Mutations in a nanobody against an actinomycete TetR/AcrR family regulator

Target, a TetR/AcrR family transcriptional regulator from Actinomycetes: MPTASPDARSTSDRGPGRPPVPLERIVSAALRIVDEEGAEALTLRSLAARLKGSTATLYRHFSDRAALIRAVVDQVFGEVELDETLLTQATWDVSLRHVAEAMFATLQAHRNVAPLLLADFPSGPHAVGLRERTLEVLQQRGFEPDEALLTYATLARHVLGFGMQVPRQASLAGPGGAASSVDPTTARGSTARPPGSIDLVEEFRYGLTLMIEGLSNRHESPRSNHDDQAL

Starting binder, a nanobody (VHH) numbered sequentially along its chain: EVQLVESGGGTVQPGGSLRLSCEVSGTFFIIYKMGWDRQAPGKQRELVATINNYGRIKYADSVKGRFAISRDKDKNTVYLEMNNLKPEDTAVYYCDVLLYRYSDGELSRSWGQGTQVTVSS

Backbone model:
């Protein structure tokens, strides 16, 4: 018989029979720690403190810090918002650009998460689901399965590469002298003030345009006619 | 730990329509795929339709064009709109969810208790 002492381990008013904290809320709290304090601040202990709970409860969800990091990364993918009209009614190039822009915008909102993606490739259910949907959109517009896979992988790494730069770019813009350049609308760590420098968002979009133009060449070749066979 | 609440079954005439729903509640898992299976009397259970967490949809050939699956992300609820129903659609329909745990990367499947759909004249 379990002799659990709920009052000893839980100071919250969660009585017997109440549902446990939903996993999504636990992972969202972990993401907030990363956003506010950086990835190194996230531990099972710091998360338990933020939730006003115990680490014992968290070990039921996460065997170690690596599992927690995987959940945080996957939660960011779960926040990617896609416009169904752009996915289903637009041409493949517009759809693909939309996916890339949405992923990039999500990483910019969570700039402290991007370095975590180098350690672990995204394999959680949100990341896999996003990939599967993107592959479906491409294949419905004539991409062969292997080509769709390579296209998505290339796009995702382009997004990651620029997502990695946002934290470093914001750090360069933030120190001392940046106090006078903290206009409200440019406070997102942008380097928009230097007139001779290249905006990272412009670079991201330029690279995306080059990839799409290259793909357009490939789809105007004889390979694009295979779609008429419906196999 | 996971609870699936199904509704919307019943009896209709051939050509009629029904809408099934399944609300998934619980903790410790992320819902990766949701869908519907069915089992007619004397037959094996078969997959009817699935939808993943980003809207990728698959249908059994026997229901394409007549059934539509959808979901409400905010409520963890999956729907099956069944139109132009035929006597061969008579079956118990089961909510079918595929769940994922971050702790060990394992997928697990859960089914509801089922709801009866009867198509008879």
């Amino acid at each position: 018989m379990p002799t659990a002492s709920p009052d000893a381990r839980s100071t919250s008013d969660r009585g017997p029979g109440r549902p446990p904290v939903p996993l999504e809320r636990i992972v969202s709290a972990a993401l907030r720690i990363v956003d506010e304090e950086g990835a190194e601040a996230l531990t099972l202990r710091s998360l338990a403190a933020r939730l006003k709970g115990s680490t014992a409860t968290l070990y039921r969800h996460f065997s170690d810090r690596a599992a927690l990091i995987r959940a945080v990364v996957d939660q960011v993918f779960g926040e990617v918002e896609l416009d169904e009209t752009l996915l289903t009614q637009a041409t493949w190039d517009v759809s693909l650009r939309h996916v890339a822009e949405a992923m990039f915008a999500t990483l910019q909102a969570h700039r402290n998460v991007a370095p975590l993606l180098l350690a672990d490739f995204p394999s959680g259910p949100h990341a896999v689901g996003l990939r599967e949907r993107t592959l479906e959109v491409l294949q419905q517009r004539g991409f062969e399965p292997d080509e769709a896979l390579l296209t998505y992988a290339t796009l995702a790494r382009h997004v990651l590469g620029f997502g990695m730069q946002v934290p470093r770019q914001a750090s360069l813009a933030g120190p001392g002298g940046a106090a006078s350049s903290v206009d409200p609308t440019t406070a997102r760590g942008s380097t928009a003030r230097p007139p001779g420098s290249i905006d990272l968002v412009e670079e991201f979009r330029y690279g995306l345009t080059l990839m799409i133009e290259g793909l357009s060449n490939r789809h105007e070749s004889p390979r694009s006619n295979h779609d008429d066979q419906a196999l | 730990e996971v609870q699936l609440v199904e509704s919307g079954g019943g009896t209709v005439q051939p050509g009629g329509s029904l809408r099934l729903s399944c609300e998934v509640s619980g903790t410790f898992f992320i819902i990766y795929k949701m869908g519907w299976d069915r089992q007619a009397p004397g037959k094996q259970r078969e997959l009817v339709a699935t939808i993943n967490n980003y809207g990728r949809i698959k249908y059994a050939d026997s229901v394409k064009g007549r059934f539509a699956i959808s979901r409400d992300k905010d409520k963890n609820t999956v729907y099956l709109e069944m139109n132009n129903l035929k006597p061969e659609d008579t079956a118990v329909y089961y909510c079918d969810v595929l769940l994922y745990r971050y702790s060990d990367g394992e997928l697990s499947r859960s089914w509801g208790q089922g709801t009866q759909v009867t198509v008879s004249s």

Nothing here is measured; all structures and effects on binding are a model's predictions.

The first mutant carries G105D and L107F, both in the binder's CDR3. Neither G105 nor L107 keeps a steady contact with the target. G105D with L107F versus the starting design: predicted binding is better. D105 now lies against target R70 and hydrogen bonds to target S123, while F107 rests on target P125 and V128. Elsewhere, binder Y102 gains contacts with target R70 and binder R56 forms a salt bridge with target E132, although a contact with target P20 and a hydrogen bond to target R133 are lost. The gain probably comes from bringing two idle positions into the interface, but their shares cannot be separated. This mutant becomes the working design.

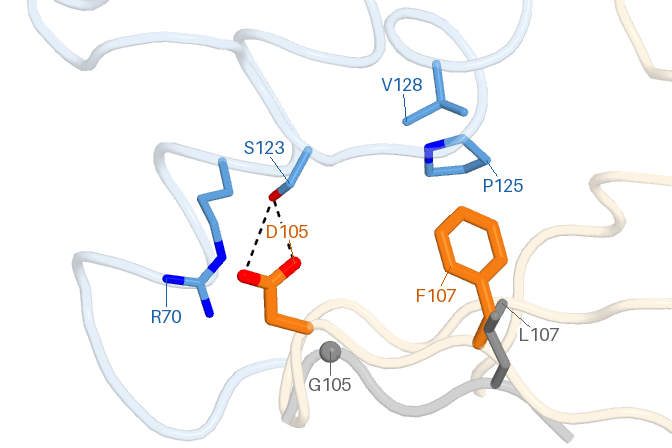
G105D and L107F beside target R70, S123, P125 and V128, with old side chains in gray, new ones in orange and target residues in blue. Here and below, any dashes link polar atoms that lie close in one sampled model; the text counts only contacts that most of the models share.

The next mutant pairs I30L in CDR1 with Y54F in CDR2. I30 touches target L23 and P125. Y54 sits among target L82, H126, G129 and L130 and hydrogen bonds to the backbone of target F77 and V80. Carrying both mutations, the binder forms a predicted interaction that roughly matches that of the working design. L30 and F54 keep the same packing partners. F54 gives up the hydroxyl's hydrogen bonds, and its backbone gains one to target R133. The hydroxyl therefore seems dispensable, unless the changes offset each other. Neither mutation is kept.

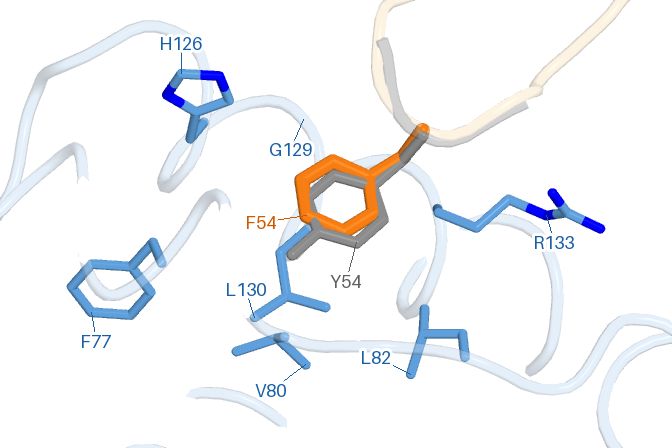
Y54F with target F77, V80, L82, H126, G129, L130 and R133.

F29Y adds a hydroxyl to a CDR1 residue that only grazes target L23. Put simply, the binder is expected to stick to the target much as before. Y29 makes no lasting contact, so the hydroxyl apparently has nothing on the target to work with. F29 stays.

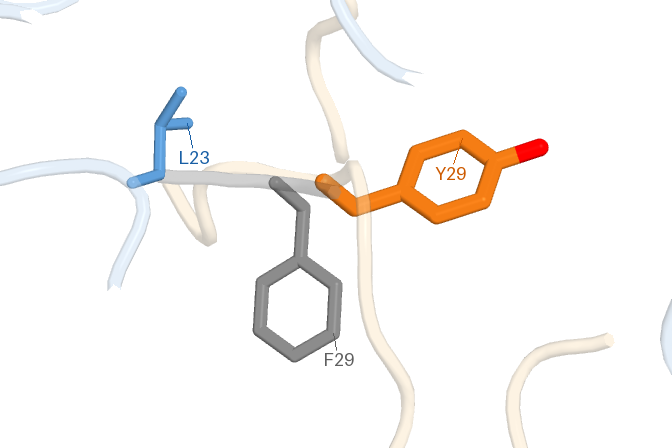
F29Y with target L23.

Y102L changes a CDR3 residue that lies against target L23, F62, R70, A71 and D74. Its hydroxyl hydrogen bonds to D74 and its backbone to R70. Y102L versus the working design: predicted binding is worse. L102 reaches only target L23 and A71, and both hydrogen bonds disappear. Neighboring binder S103 also loses its bond to the backbone of target S63. Leucine remains hydrophobic, but this site probably needs the reach of a ring and a polar tip for the aspartate. Y102 stays.

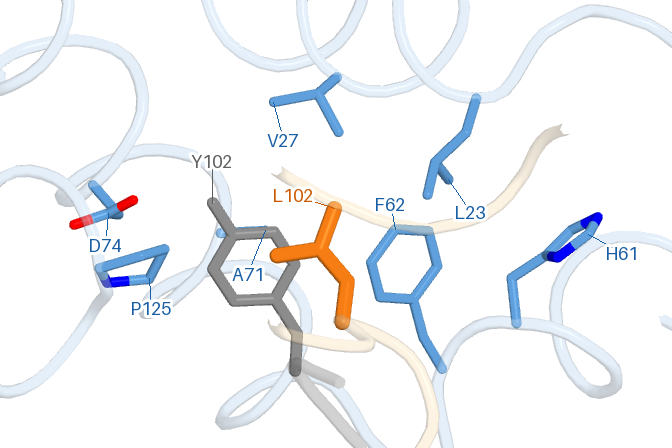
Y102L with target L23, V27, H61, F62, A71, D74 and P125.

F28Y alters a CDR1 ring that rests on target R60 and H61. With this mutation, the modelled interaction is about as strong as that of the working design. Y28 touches the same residues, and binder T27 regains a contact with target P20. The hydroxyl forms no hydrogen bond to the target, which may be why it adds nothing. The mutation is set aside.

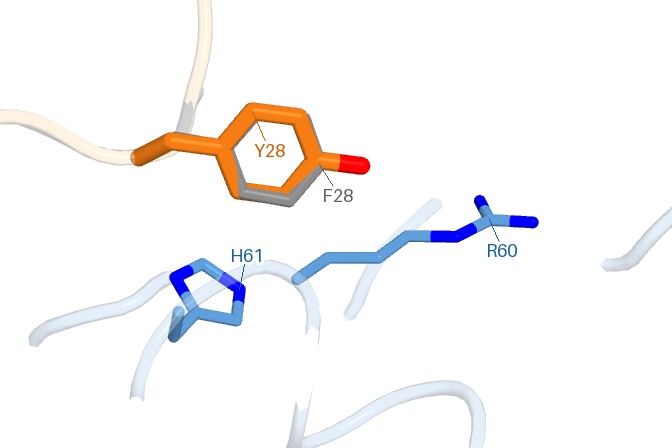
F28Y with target R60 and H61.

I30F puts an aromatic ring in CDR1 where isoleucine touches target L23 and P125. In short, I30F is predicted to make the binder stick more tightly. F30 keeps P125 and exchanges L23 for target H126. Binder S103 gains a backbone hydrogen bond to target R70, while binder N53 and Y54 lose their bonds to the backbone of target P125 and F77, respectively. A flat ring plausibly fits the proline and histidine better than a branched aliphatic chain does. I30F joins the working design.

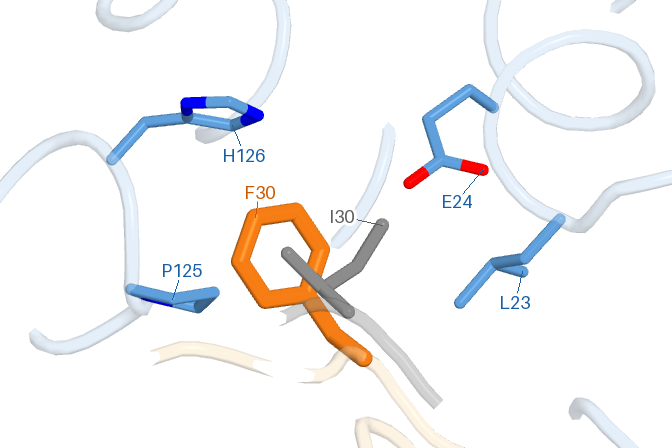
I30F with target L23, E24, P125 and H126.

F30P and F107L come together, one in CDR1 and one in CDR3. F30 covers target P125 and H126, and F107 covers target P125 and V128. This pair versus the working design: predicted binding is far worse. P30 holds only P125, L107 has no stable contact, and binder Y102 loses its packing against target L23 and P125. Removing two rings from around P125 is the likely cause, and proline may also constrain the CDR1 backbone unfavorably. Neither mutation can be blamed alone, and both are dropped.

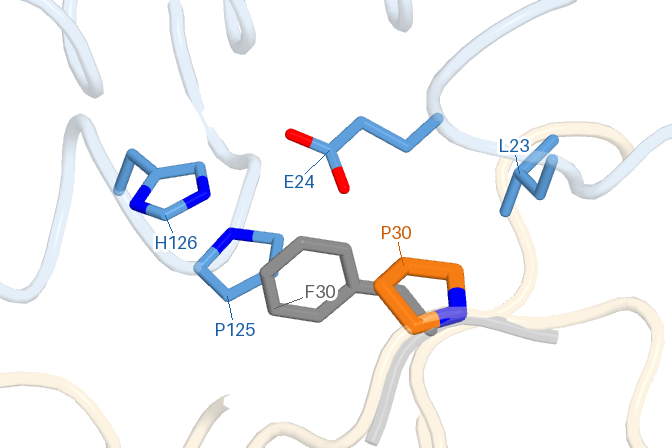
F30P with target L23, E24, P125 and H126.

The next mutant combines R56H in CDR2 with Y102E in CDR3. R56 forms a salt bridge with target E136 and lies against the like-charged target R133. Y102 touches target L23, F62, R70, A71, D74 and P125, with its hydrogen bonds to R70 and D74 intact. Carrying R56H and Y102E, the binder has a far weaker predicted interaction than the working design. It can no longer be placed reliably on the target, so new contacts cannot be read. A glutamate in a largely hydrophobic site beside D74 would probably be both poorly solvated and repelled, and histidine is unlikely to maintain the salt bridge. Neither mutation is kept.

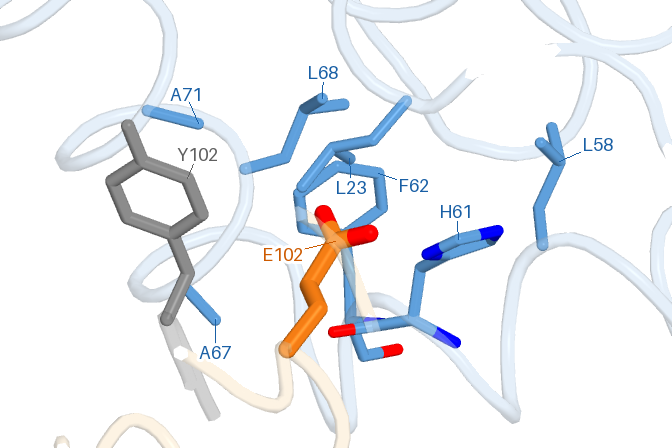
Y102E, laid onto the earlier design's pose, with target L23, L58, H61, F62, A67, L68 and A71.

Y100L replaces a CDR3 ring that lies over target G124 and P125. Put simply, the binder is expected to stick far less tightly. No trustworthy bound arrangement emerges. Glycine leaves the target backbone exposed, and a flat ring can probably cover this glycine-proline stretch in a way that branched leucine cannot. Y100 stays.

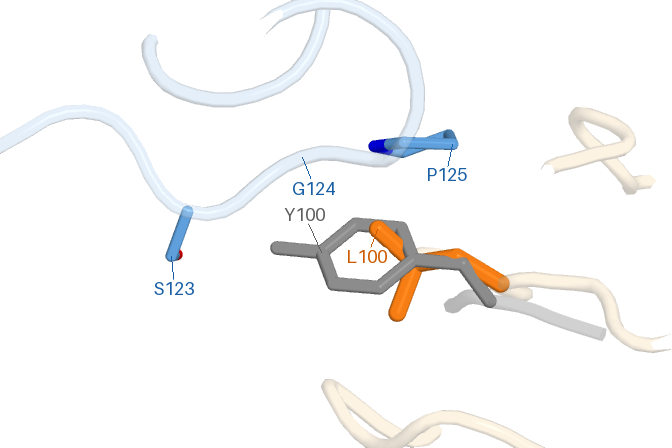
Y100L with target S123, G124 and P125.

D105N and F107L change CDR3 at two places. D105 touches target R70 and hydrogen bonds to target S123, while F107 sits on target P125 and V128. The double mutant versus the working design: predicted binding is far worse. Its position on the target is too uncertain to assign contacts. Asparagine removes a negative charge near R70 and leucine removes a ring from P125, and either loss could matter. F107L is common to this mutant and the one with F30P, which suggests a role for the ring without isolating it. Both mutations are dropped.

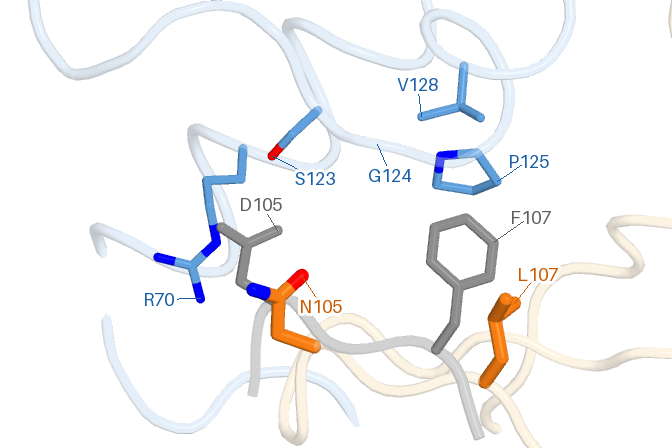
D105N and F107L with target R70, S123, G124, P125 and V128.

F28T puts a small polar side chain in CDR1 where phenylalanine meets target R60 and H61. Carrying F28T, the binder forms a predicted interaction stronger than that of the working design. T28 touches the same residues, so the contacts do not explain the gain. Threonine may simply suit these polar neighbors better than the bulky ring of either phenylalanine or tyrosine. F28T joins the working design.

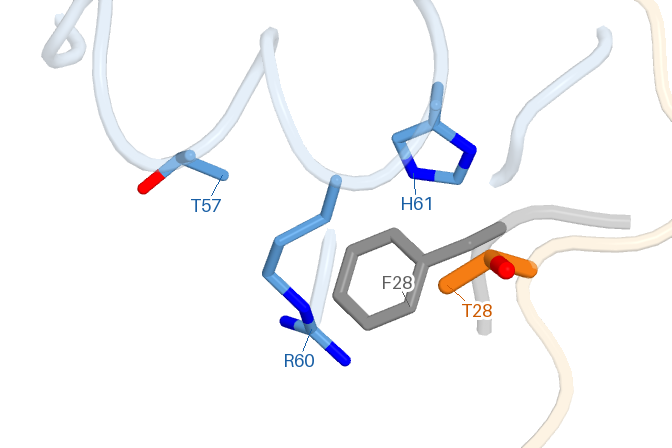
F28T with target T57, R60 and H61.

F29T and Y32Q both fall in CDR1. F29 just brushes target L23, whereas Y32 lies along target P125, G129 and E132 and hydrogen bonds to E132. In plain terms, the pair is predicted to make the binder stick far less tightly. T29 remains marginal, and Q32 keeps only P125. Binder T28 loses target R60 and binder Y54 loses its hydrogen bond to target H126. New contacts, including a salt bridge from binder K33 to target E132, do not make up the difference. Loss of the ring at 32 looks the likelier cause, though F29 could also support the loop. Neither mutation is kept.

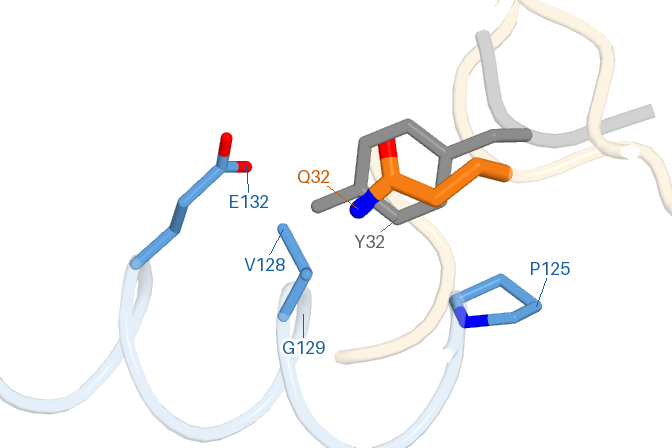
Y32Q with target P125, V128, G129 and E132.

Y32F in CDR1 comes with S108Y in CDR3. Y32 has the packing and the E132 hydrogen bond just described, and S108 has no regular target partner. This pair versus the working design: predicted binding is about equivalent. F32 covers target P125, V128, G129 and E132, while Y108 stays out of the interface. The ring at 32 appears to matter more than its hydroxyl, although binder K33 again pairs with target E132 and may offset the missing bond. The working design is unchanged.

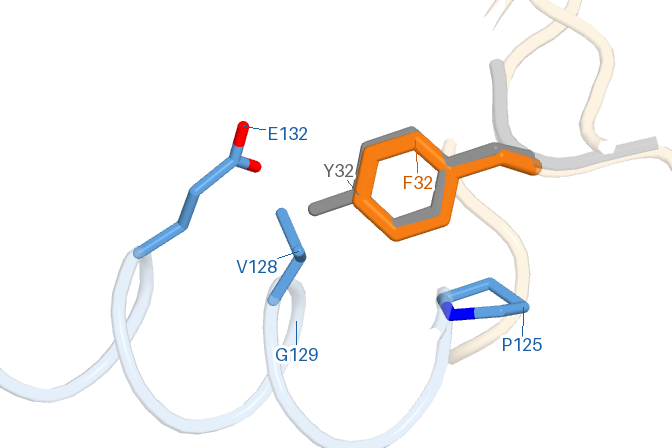
Y32F with target P125, V128, G129 and E132.

Y32W enlarges the CDR1 ring that meets target P125, G129 and E132. With tryptophan here, the modelled interaction is far weaker than that of the working design. W32 retains P125 and G129 but loses both the packing and the hydrogen bond with E132, while binder T27 gains a backbone bond to target H61. Being aromatic is apparently not enough: the larger indole probably cannot settle against this helix as tyrosine or phenylalanine does. Y32 stays.

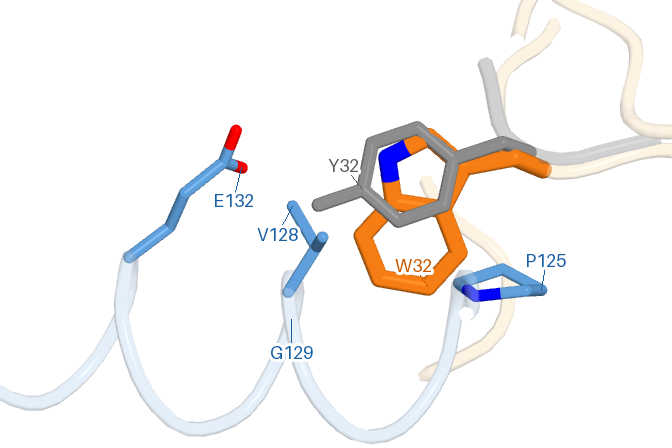
Y32W with target P125, V128, G129 and E132.

F107Y adds a hydroxyl to the CDR3 ring resting on target P125 and V128. Put simply, the binder is expected to stick less tightly. Y107 hydrogen bonds to the backbone of target S123 but loses both hydrophobic contacts. The ring seems to shift to satisfy its hydroxyl, giving up packing worth more than the new bond. F107 stays.

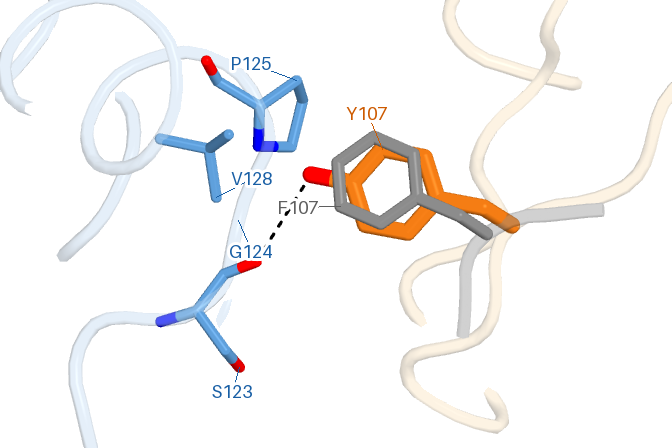
F107Y with target S123, G124, P125 and V128.

The best design overall carries F28T, I30F, G105D and L107F. It is predicted to bind far better than the starting design, and its interface is modelled with moderate confidence.

Final sequence: EVQLVESGGGTVQPGGSLRLSCEVSGTTFFIYKMGWDRQAPGKQRELVATINNYGRIKYADSVKGRFAISRDKDKNTVYLEMNNLKPEDTAVYYCDVLLYRYSDDEFSRSWGQGTQVTVSS

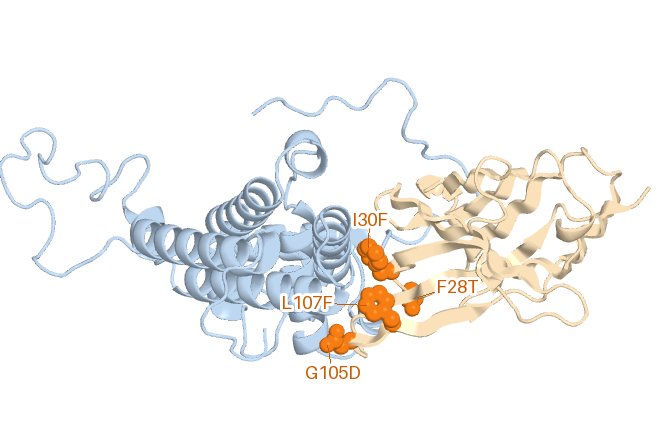
The whole final complex, with the target in pale blue, the binder in pale orange and the side chains that differ from the start as orange spheres.

Against this target, the predictions favor a binder that surrounds target P125 with aromatic rings. Binder F30 also reaches target H126, Y100 covers target G124, F107 extends to target V128, and Y32 runs along target G129 and E132. Phenylalanine is the favored residue at 30 and 107, tyrosine at 100, and a single six-membered ring at 32. Binder Y102 provides another anchor, with its ring against target L23, F62 and A71 and its hydroxyl bonded to target D74.

Around this core, the favored design has aspartate at 105 beside target R70 and S123, serine at 103 bonding to the target backbone at H61 and S63, and arginine at 56 paired with target E136, though none of these is tested alone. Threonine does better than a ring at 28. Position 54 appears to accept tyrosine or phenylalanine, and positions 29 and 108 offer little direct contact. The predictions argue against replacing the core rings with aliphatic or polar side chains, enlarging position 32 to tryptophan, or adding a hydroxyl at 107 that trades hydrophobic packing for a hydrogen bond.